User: The target is a DUF1902 domain-containing protein from Nitrobacteraceae: MTINHPNAKSIWTTIEIDKDGVETVLVVETDLELNAAAPAFDVAKVDALIEAAMKGFATSGGTIDRVHLVPVR

The starting nanobody, numbered sequentially along its chain, is: QVQLVESGGGLVQPGGSLRLSCAASGRSDYLDSILAMAWFRQAPGQGLEAVATIDSNGDPIYYADSVKGRFTISRDNSKNTLYLQMNSLRAEDTAVYYCAAIIQVGGLAYQWGQGTLVTVSS

The two are predicted to dock like this:
């Protein structure tokens, strides 16, 4: 699975299980600012990353319940 | 986590109007962590497109160029409900519309509803 976006540094899926069921979560590691209070935060860039991530995952044939963006290590 | 349920979709003629609603529910700590809500849409055979985003204060912070002047995003924080007023609808607005919550949880989480279908056809 590949995502062609300069701010998508790594991507994987995980399964989260709780008493309400099973969710498939797409995790994207990004260098975008993710703290909404920070001056560099730009929701339009984050939305565009989400679009790219979901488009890339759709070509792999799976379903995603949630996308989680995490900062690069 | 948050549950999102969209409603208000349907069949409408070009030039018509629809108002979409999205009810957010769940544990109060998750609801309090919502920093913004958004509408995305996916037309048949197309990728997902961001339509509009509104912050937690009720201020719209993004509209796609294709919908500016025709669509209005709003929210009622007392009801945890998101709205999209769609006016002057066109055939190209035909899509499944998804409500999204943007949640600050160390990173950012985008969570979606199941979608509501809007069909614009004569």
């Amino acid at each position: 699975m590949t995502i062609n976006h300069p701010n998508a540094k790594s991507i994987w899926t995980t399964i989260e299980i709780d008493k309400d069921g099973v969710e498939t979560v797409l995790v994207v590691e990004t260098d975008l600012e993710l703290n909404a209070a920070a001056p560099a935060f730009d929701v339009a860039k984050v939305d565009a990353l989400i679009e790219a991530a979901m488009k890339g995952f759709a070509t792999s044939g799976g379903t995603i319940d949630r996308v989680h963006l995490v900062p690069v290590r | 986590q948050v549950q999102l349920v969209e409603s208000g979709g349907g069949l409408v003629q070009p030039g018509g109007s629809l108002r979409l609603s999205c009810a957010a529910s769940g544990r109060s700590d998750y609801l309090d962590s919502i920093l913004a809500m958004a509408w995305f849409r996916q037309a048949p055979g197309q990728g997902l497109e961001a339509v509009a985003t509104i912050d937690s204060n009720g201020d719209p912070i993004y509209y796609a160029d294709s919908v500016k002047g025709r669509f209005t995003i709003s929210r009622d924080n007392s009801k945890n409900t998101l709205y999209l007023q769609m006016n002057s609808l066109r055939a190209e607005d035909t899509a499944v519309y998804y409500c999204a919550a943007i949640i600050q949880v160390g990173g950012l989480a985008y969570q979606w509803g199941q979608g509501t279908l809007v069909t614009v056809s004569s």

Model: All structures and binding effects here are computed predictions, not measurements.

User: Does the binder do better or worse with phenylalanine in place of both Ile61 and Leu108?

Model: Far worse; predicted binding drops sharply. In the starting design, our reference, Ile61 touches target Val43, while Leu108 in CDR3 nestles among target Leu34, Phe41, Val46 and Leu69. A rigid ring may crowd either site, but the variant has no reliable pose to show this.

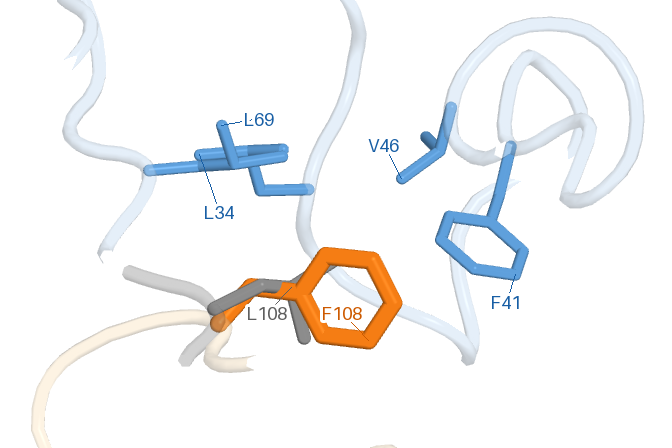
Phenylalanine (orange) in place of Leu108 (gray), with target Leu34, Phe41, Val46 and Leu69 (blue). Here and below, any dashes link polar atoms that lie close in one sampled model; only those that persist from model to model count as bonds in the text.

User: Which binds more tightly, the reference or a design with methionine in place of both Leu35 and Gln104?

Model: Neither; the predictions look equivalent. Met35 in CDR1 keeps the contact with target Ala36 and adds Phe41. Met104 gives up glutamine's hydrogen bonds to the target backbone at Leu34 and Ala36, so gain and loss may cancel.

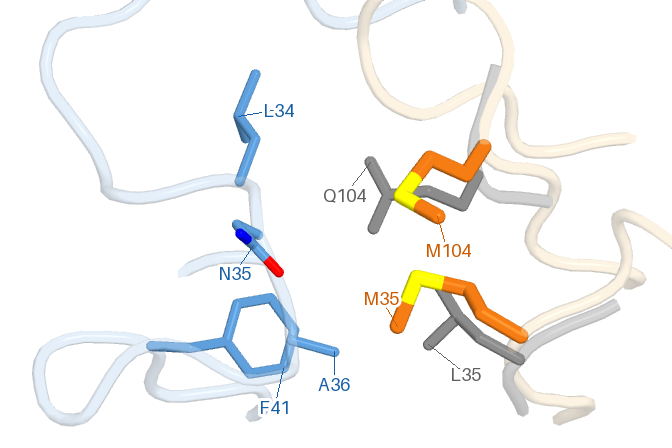
Methionine in place of Leu35 and Gln104, with target Leu34, Asn35, Ala36 and Phe41.

User: With valine in place of Thr53 and histidine in place of Tyr110, does the binder hold on differently?

Model: Yes, it is predicted to lose much of its hold. Both original hydroxyls hydrogen-bond to Asp47 on the target's helix, and Tyr110 also lies against Val46 and Ile50 there. Removing those hydroxyls plausibly hurts, though the variant's placement is uncertain.

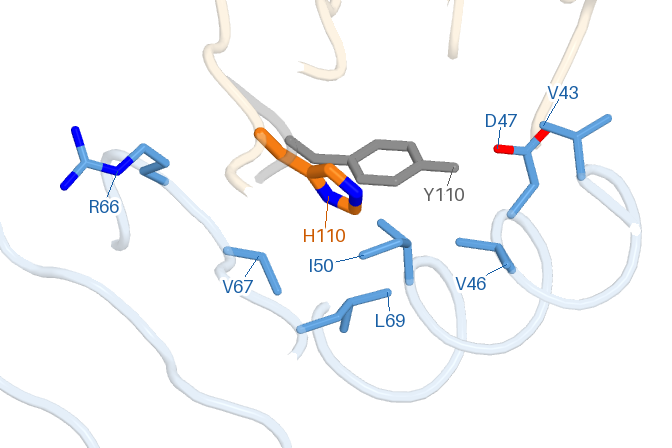
Histidine in place of Tyr110, overlaid on the reference pose, with target Val46, Asp47 and Ile50.

User: Does leucine in place of Ile61, with serine in place of Tyr110, leave binding unchanged?

Model: No, computed binding falls steeply. No dependable pose emerges, but serine seems too short to replace tyrosine's packing or reach target Asp47. Leucine may also fit differently against target Val43.

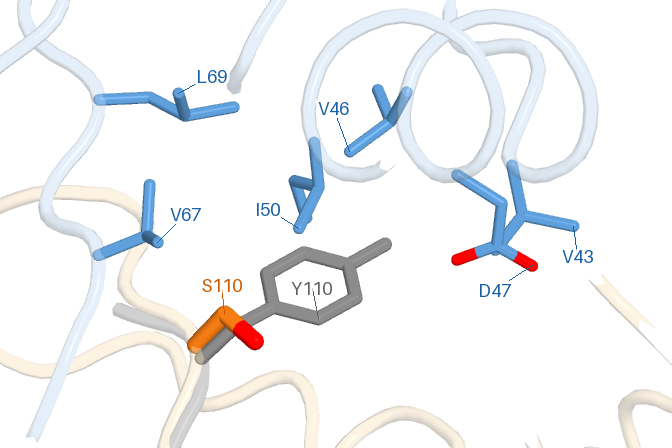
Serine in place of Tyr110, with target Val46, Asp47, Ile50 and Val67.

User: I'm considering aspartate in place of Val105 and phenylalanine in place of Leu108. Better or worse?

Model: Worse; expected binding drops. Val105 rests against target His68 in the reference, and the new contacts cannot be assigned confidently. Both designs containing Phe108 lose ground, suggesting that the ring fits leucine's hydrophobic site poorly, although neither isolates it.

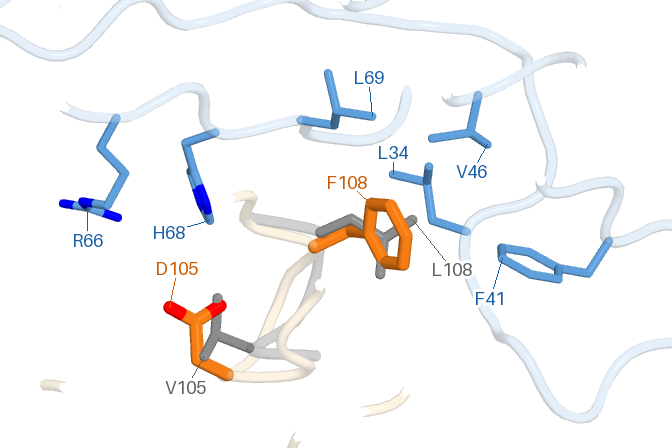
Aspartate in place of Val105 and phenylalanine in place of Leu108, with target Leu34, Phe41, His68 and Leu69.

User: Compare isoleucine in place of both Leu35 and Leu108 with the reference. Which binds more tightly?

Model: Neither; they are modelled as about equal, so the start remains the reference. Ile35 still touches target Ala36. Ile108 loses target Val46 but keeps Leu34, Phe41 and the backbone hydrogen bond with Leu69. The site apparently tolerates different branching at the same size.

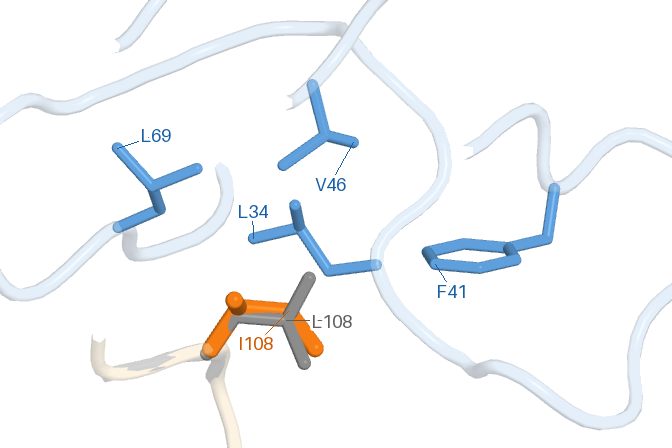
Isoleucine in place of Leu108, with target Leu34, Phe41, Val46 and Leu69.

User: If we put tryptophan in place of Tyr62 and serine in place of Ala109, does the hold change?

Model: Yes, the predicted hold is far better, and this becomes the reference. Trp62 in CDR2 keeps the contact with target Ala44 and adds packing and a hydrogen bond to Asp47. Where Ala109 only grazes the target's strand, Ser109 hydrogen-bonds to its Arg66 and His68. Either mutation, or both, could supply the gain.

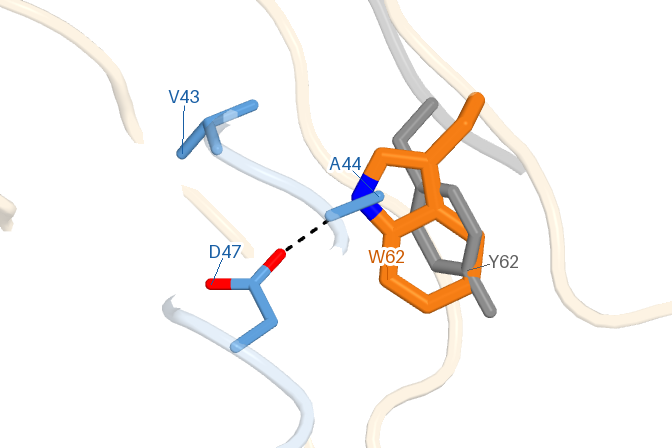
Tryptophan in place of Tyr62, with target Val43, Ala44 and Asp47.

User: Is binding unchanged with tyrosine in place of Trp62 and arginine in place of Gln104?

Model: No, predicted binding goes down greatly. Tyr62 touches target Ala44 but loses Asp47. Arg104 merely brushes the target loop whose backbone glutamine hydrogen-bonds to, and binder Ser109 loses its bond to target His68. These polar losses may add up.

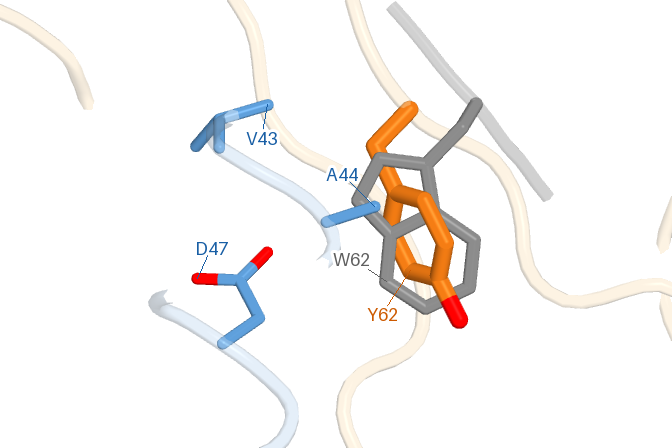
Tyrosine in place of Trp62, with target Val43, Ala44 and Asp47.

User: Would tyrosine in place of both Trp62 and Gln111 bind better or worse?

Model: Worse; computed binding drops. Gln111 hardly reaches the target, whereas Tyr111 packs against and hydrogen-bonds to target Glu23 and Arg66. That apparently cannot offset the losses, including position 62's bond to target Asp47.

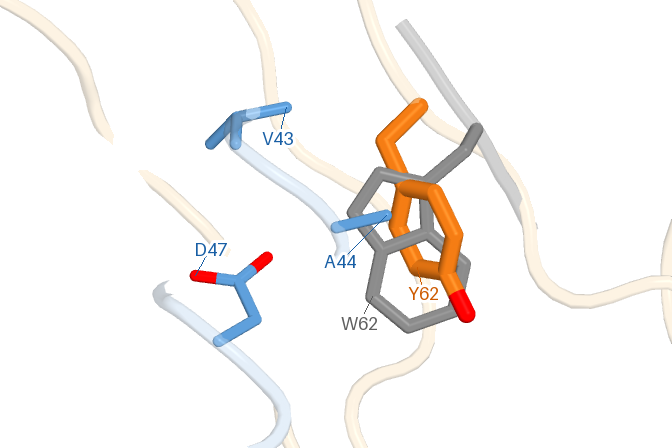
Tyrosine in place of Trp62, beside target Val43, Ala44 and Asp47.

User: Which is tighter, the reference or a design with leucine in place of Gly107 and phenylalanine in place of Tyr110?

Model: The reference, by a wide predicted margin. Leu107 gains packing against target His68. Phe110 keeps the backbone bond with target Val67, but loses Asp47 and shifts its packing toward Met54. The missing hydroxyl is a likely cause, though binder Phe40 and Ala50 also lose contacts with the helix.

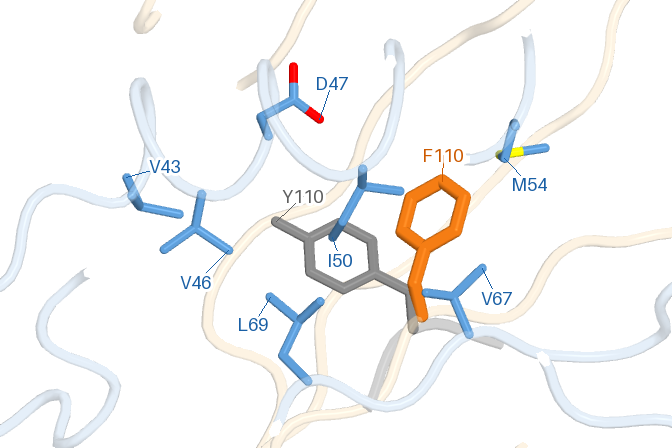
Phenylalanine in place of Tyr110, with target Asp47, Ile50, Met54 and Val67.

User: Does the binder hold differently with valine in place of Leu35 and isoleucine in place of Gly107?

Model: Yes, it is expected to hold better, making this the new reference. The smaller Val35 keeps target Ala36 but loses Phe41. Ile107 lays a side chain against target His68, which glycine scarcely meets. That packing may help, even as binder Ser109 lets go of target Arg66.

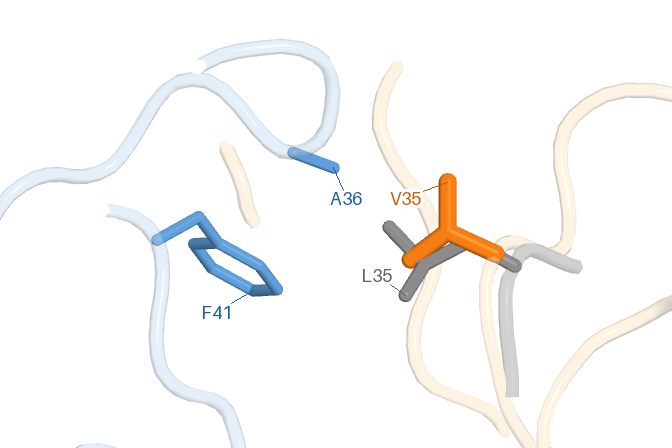
Valine in place of Leu35, with target Ala36 and Phe41.

User: Do phenylalanine in place of Ser109 and glutamate in place of Tyr110 leave binding unchanged?

Model: No, modelled binding falls sharply, and the pose is unresolved. Glutamate would remove tyrosine's aromatic packing and bring negative charge near target Asp47. Phenylalanine might also crowd target Val67 and His68, which serine only skims.

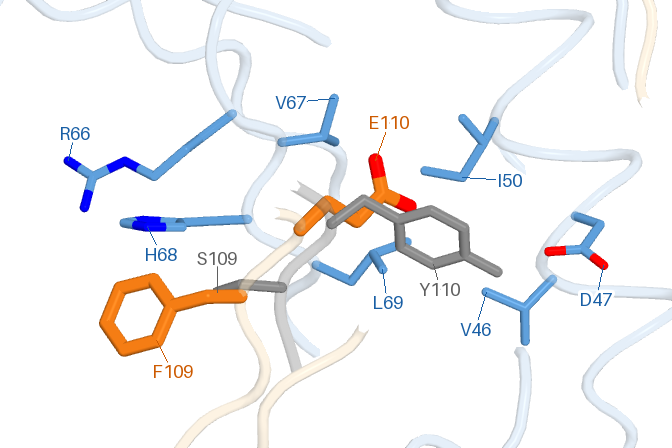
Phenylalanine in place of Ser109 and glutamate in place of Tyr110, overlaid on the reference pose, with target Asp47, Ile50, Val67 and His68.

User: I'm weighing lysine in place of Trp62 and isoleucine in place of Leu108. Better or worse?

Model: Better; predicted binding improves, and both mutations enter the reference. Lys62 trades tryptophan's packing and hydrogen bond for salt bridges with target Asp47 and Glu51, a helical turn apart. Ile108 keeps target Leu34 and Leu69 but loses Phe41. Since the earlier design with Ile108 comes out level, charge pairing is the likelier explanation.

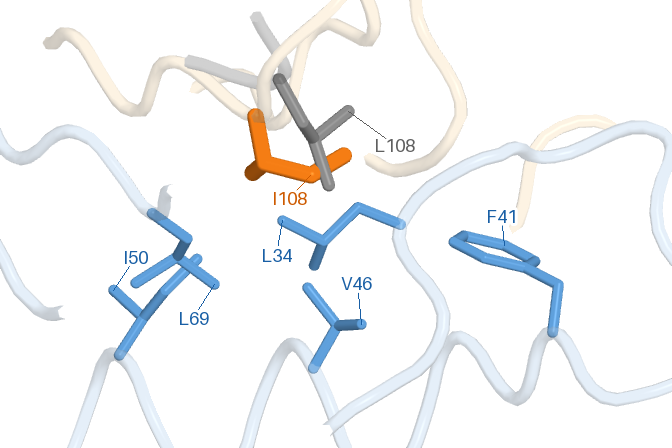
Isoleucine in place of Leu108, with target Leu34, Phe41 and Leu69.

User: Compare tyrosine in place of Val35 and threonine in place of Ile108 with the reference. Which binds more tightly?

Model: The reference is predicted to, by far. Tyr35 keeps target Phe41 and adds Val43. Thr108 retains its contacts with target Leu69 but no longer reaches Leu34. A smaller, polar side chain probably suits this hydrophobic patch poorly, though tyrosine may share the blame.

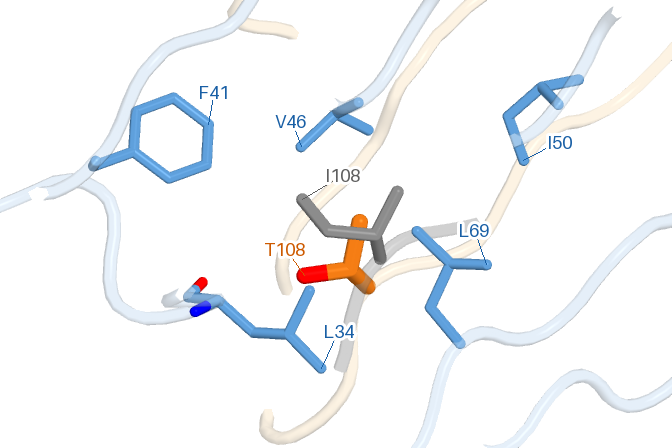
Threonine in place of Ile108, with target Leu34, Phe41 and Leu69.

User: If we put glutamate in place of both the binder's Ala36 and Thr53, does its hold change?

Model: Yes, its computed hold is much weaker. Glu36 presses on target Val43, which alanine hardly reaches, but Glu53 loses threonine's hydrogen bond to target Asp47. Both new carboxylates sit close to that aspartate, so repulsion is the likely reason.

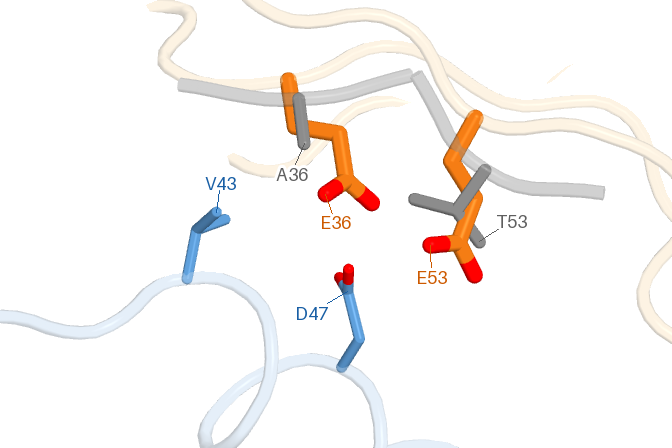
Glutamate in place of binder Ala36 and Thr53, with target Val43 and Asp47.

User: Does aspartate in place of Gln104, with glycine in place of Ile107, leave binding unchanged?

Model: Yes, essentially unchanged in the prediction, so the reference stays. Glycine gives up packing against target His68 and Val70. Asp104 hydrogen-bonds to the backbone of target Ala36, which Gln104 now only brushes, and this may compensate.

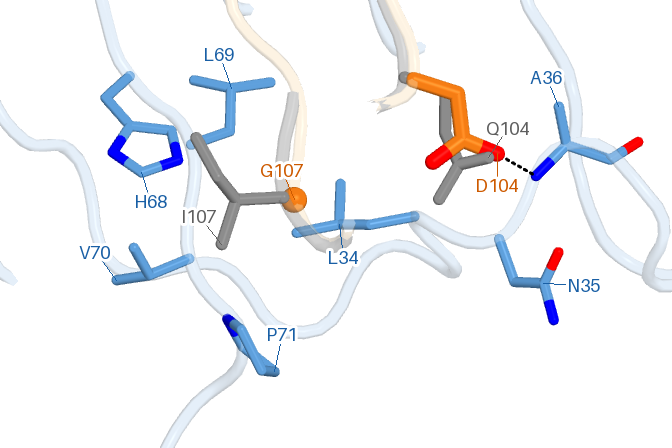
Aspartate in place of Gln104 and glycine in place of Ile107, with target Ala36, His68 and Val70.

User: Is a design with lysine in place of Val35 and threonine in place of Ile107 better or worse?

Model: Worse; expected binding drops. Lys35 touches target Ala36 instead of Phe41. Thr107 exchanges packing against target His68 and Val70 for a hydrogen bond to the Leu69 backbone, which may not repay the lost hydrophobic contact.

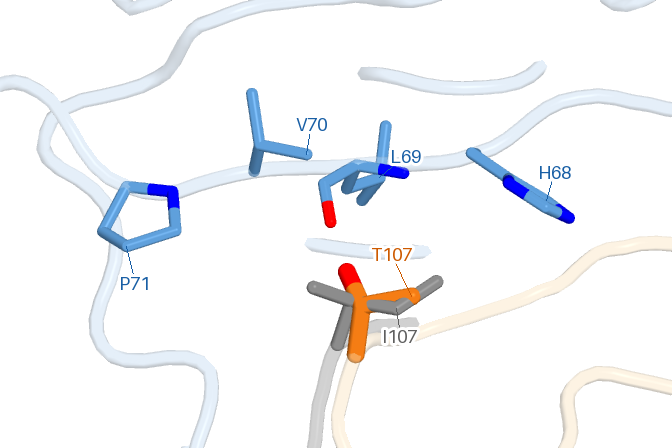
Threonine in place of Ile107, with target His68, Leu69 and Val70.

User: Which binds more tightly, the reference or a design with leucine in place of Ile61 and serine in place of Ile107?

Model: The reference, by a large computed margin. Leu61 keeps target Val43 but loses Ala44, while Ser107 swaps its packing for a bond to the backbone of target Leu69. Since one design tolerates glycine at 107, lost packing there may be only part of the cause.

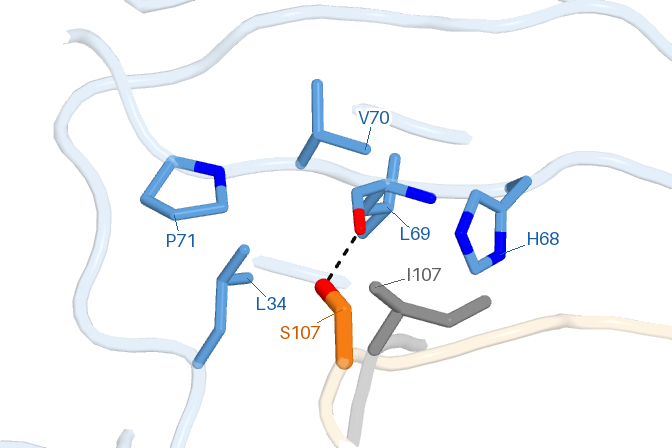
Serine in place of Ile107, with target His68, Leu69 and Val70.

User: With leucine in place of Ile102 and glycine in place of Ile107, does the binder hold differently?

Model: Yes, it is predicted to lose hold. Position 102 shifts from target Asp47 and Ile50 to Val43 and Val46, and Gly107 only grazes target His68. Binder Lys62 also loses its salt bridge to target Asp47, suggesting that the disturbance spreads.

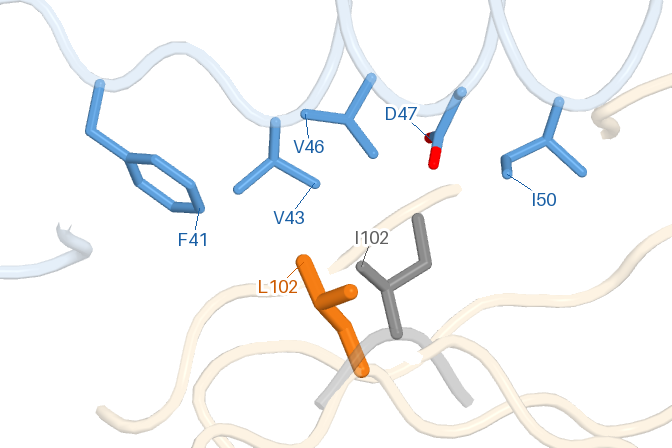
Leucine in place of Ile102, with target Val43, Val46, Asp47 and Ile50.

User: Which design is best overall?

Model: The reference carrying Val35, Lys62, Ile107, Ile108 and Ser109. It is predicted to bind far better than the start, with a confidently modelled interface: QVQLVESGGGLVQPGGSLRLSCAASGRSDYLDSIVAMAWFRQAPGQGLEAVATIDSNGDPIKYADSVKGRFTISRDNSKNTLYLQMNSLRAEDTAVYYCAAIIQVGIISYQWGQGTLVTVSS

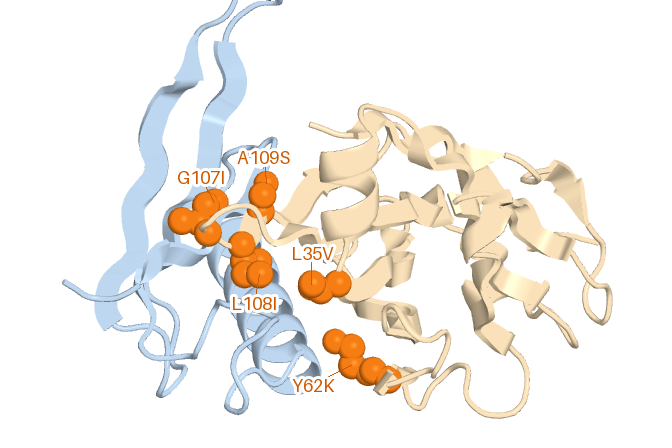
The final complex, with the target pale blue, the binder pale orange and side chains that differ from the start as orange spheres.

User: What does this target want from a binder?

Model: Because the mutations come in pairs, individual preferences are inferences. Along the target's helix, the predictions favor partners for its acids: binder Lys62 bridging Asp47 and Glu51, and binder Thr53 hydrogen-bonding to Asp47. The binder's Ile61 and Ile102 add hydrophobic packing, while its framework Phe40, Leu48 and Trp112 cover target Met54.

Along the target's strand, they favor backbone pairing from binder positions 108 and 110 to target Leu69 and Val67. The preferred binder side chains are leucine or isoleucine at 108, tyrosine at 110, a hydrophobic isoleucine at 107 and a small, polar serine at 109. Position 35 accepts several nonpolar, nonaromatic residues.

The predictions argue against acids near target Asp47, an aromatic or polar residue at 108, small hydroxyl side chains at 107, and replacing Tyr110, even with phenylalanine.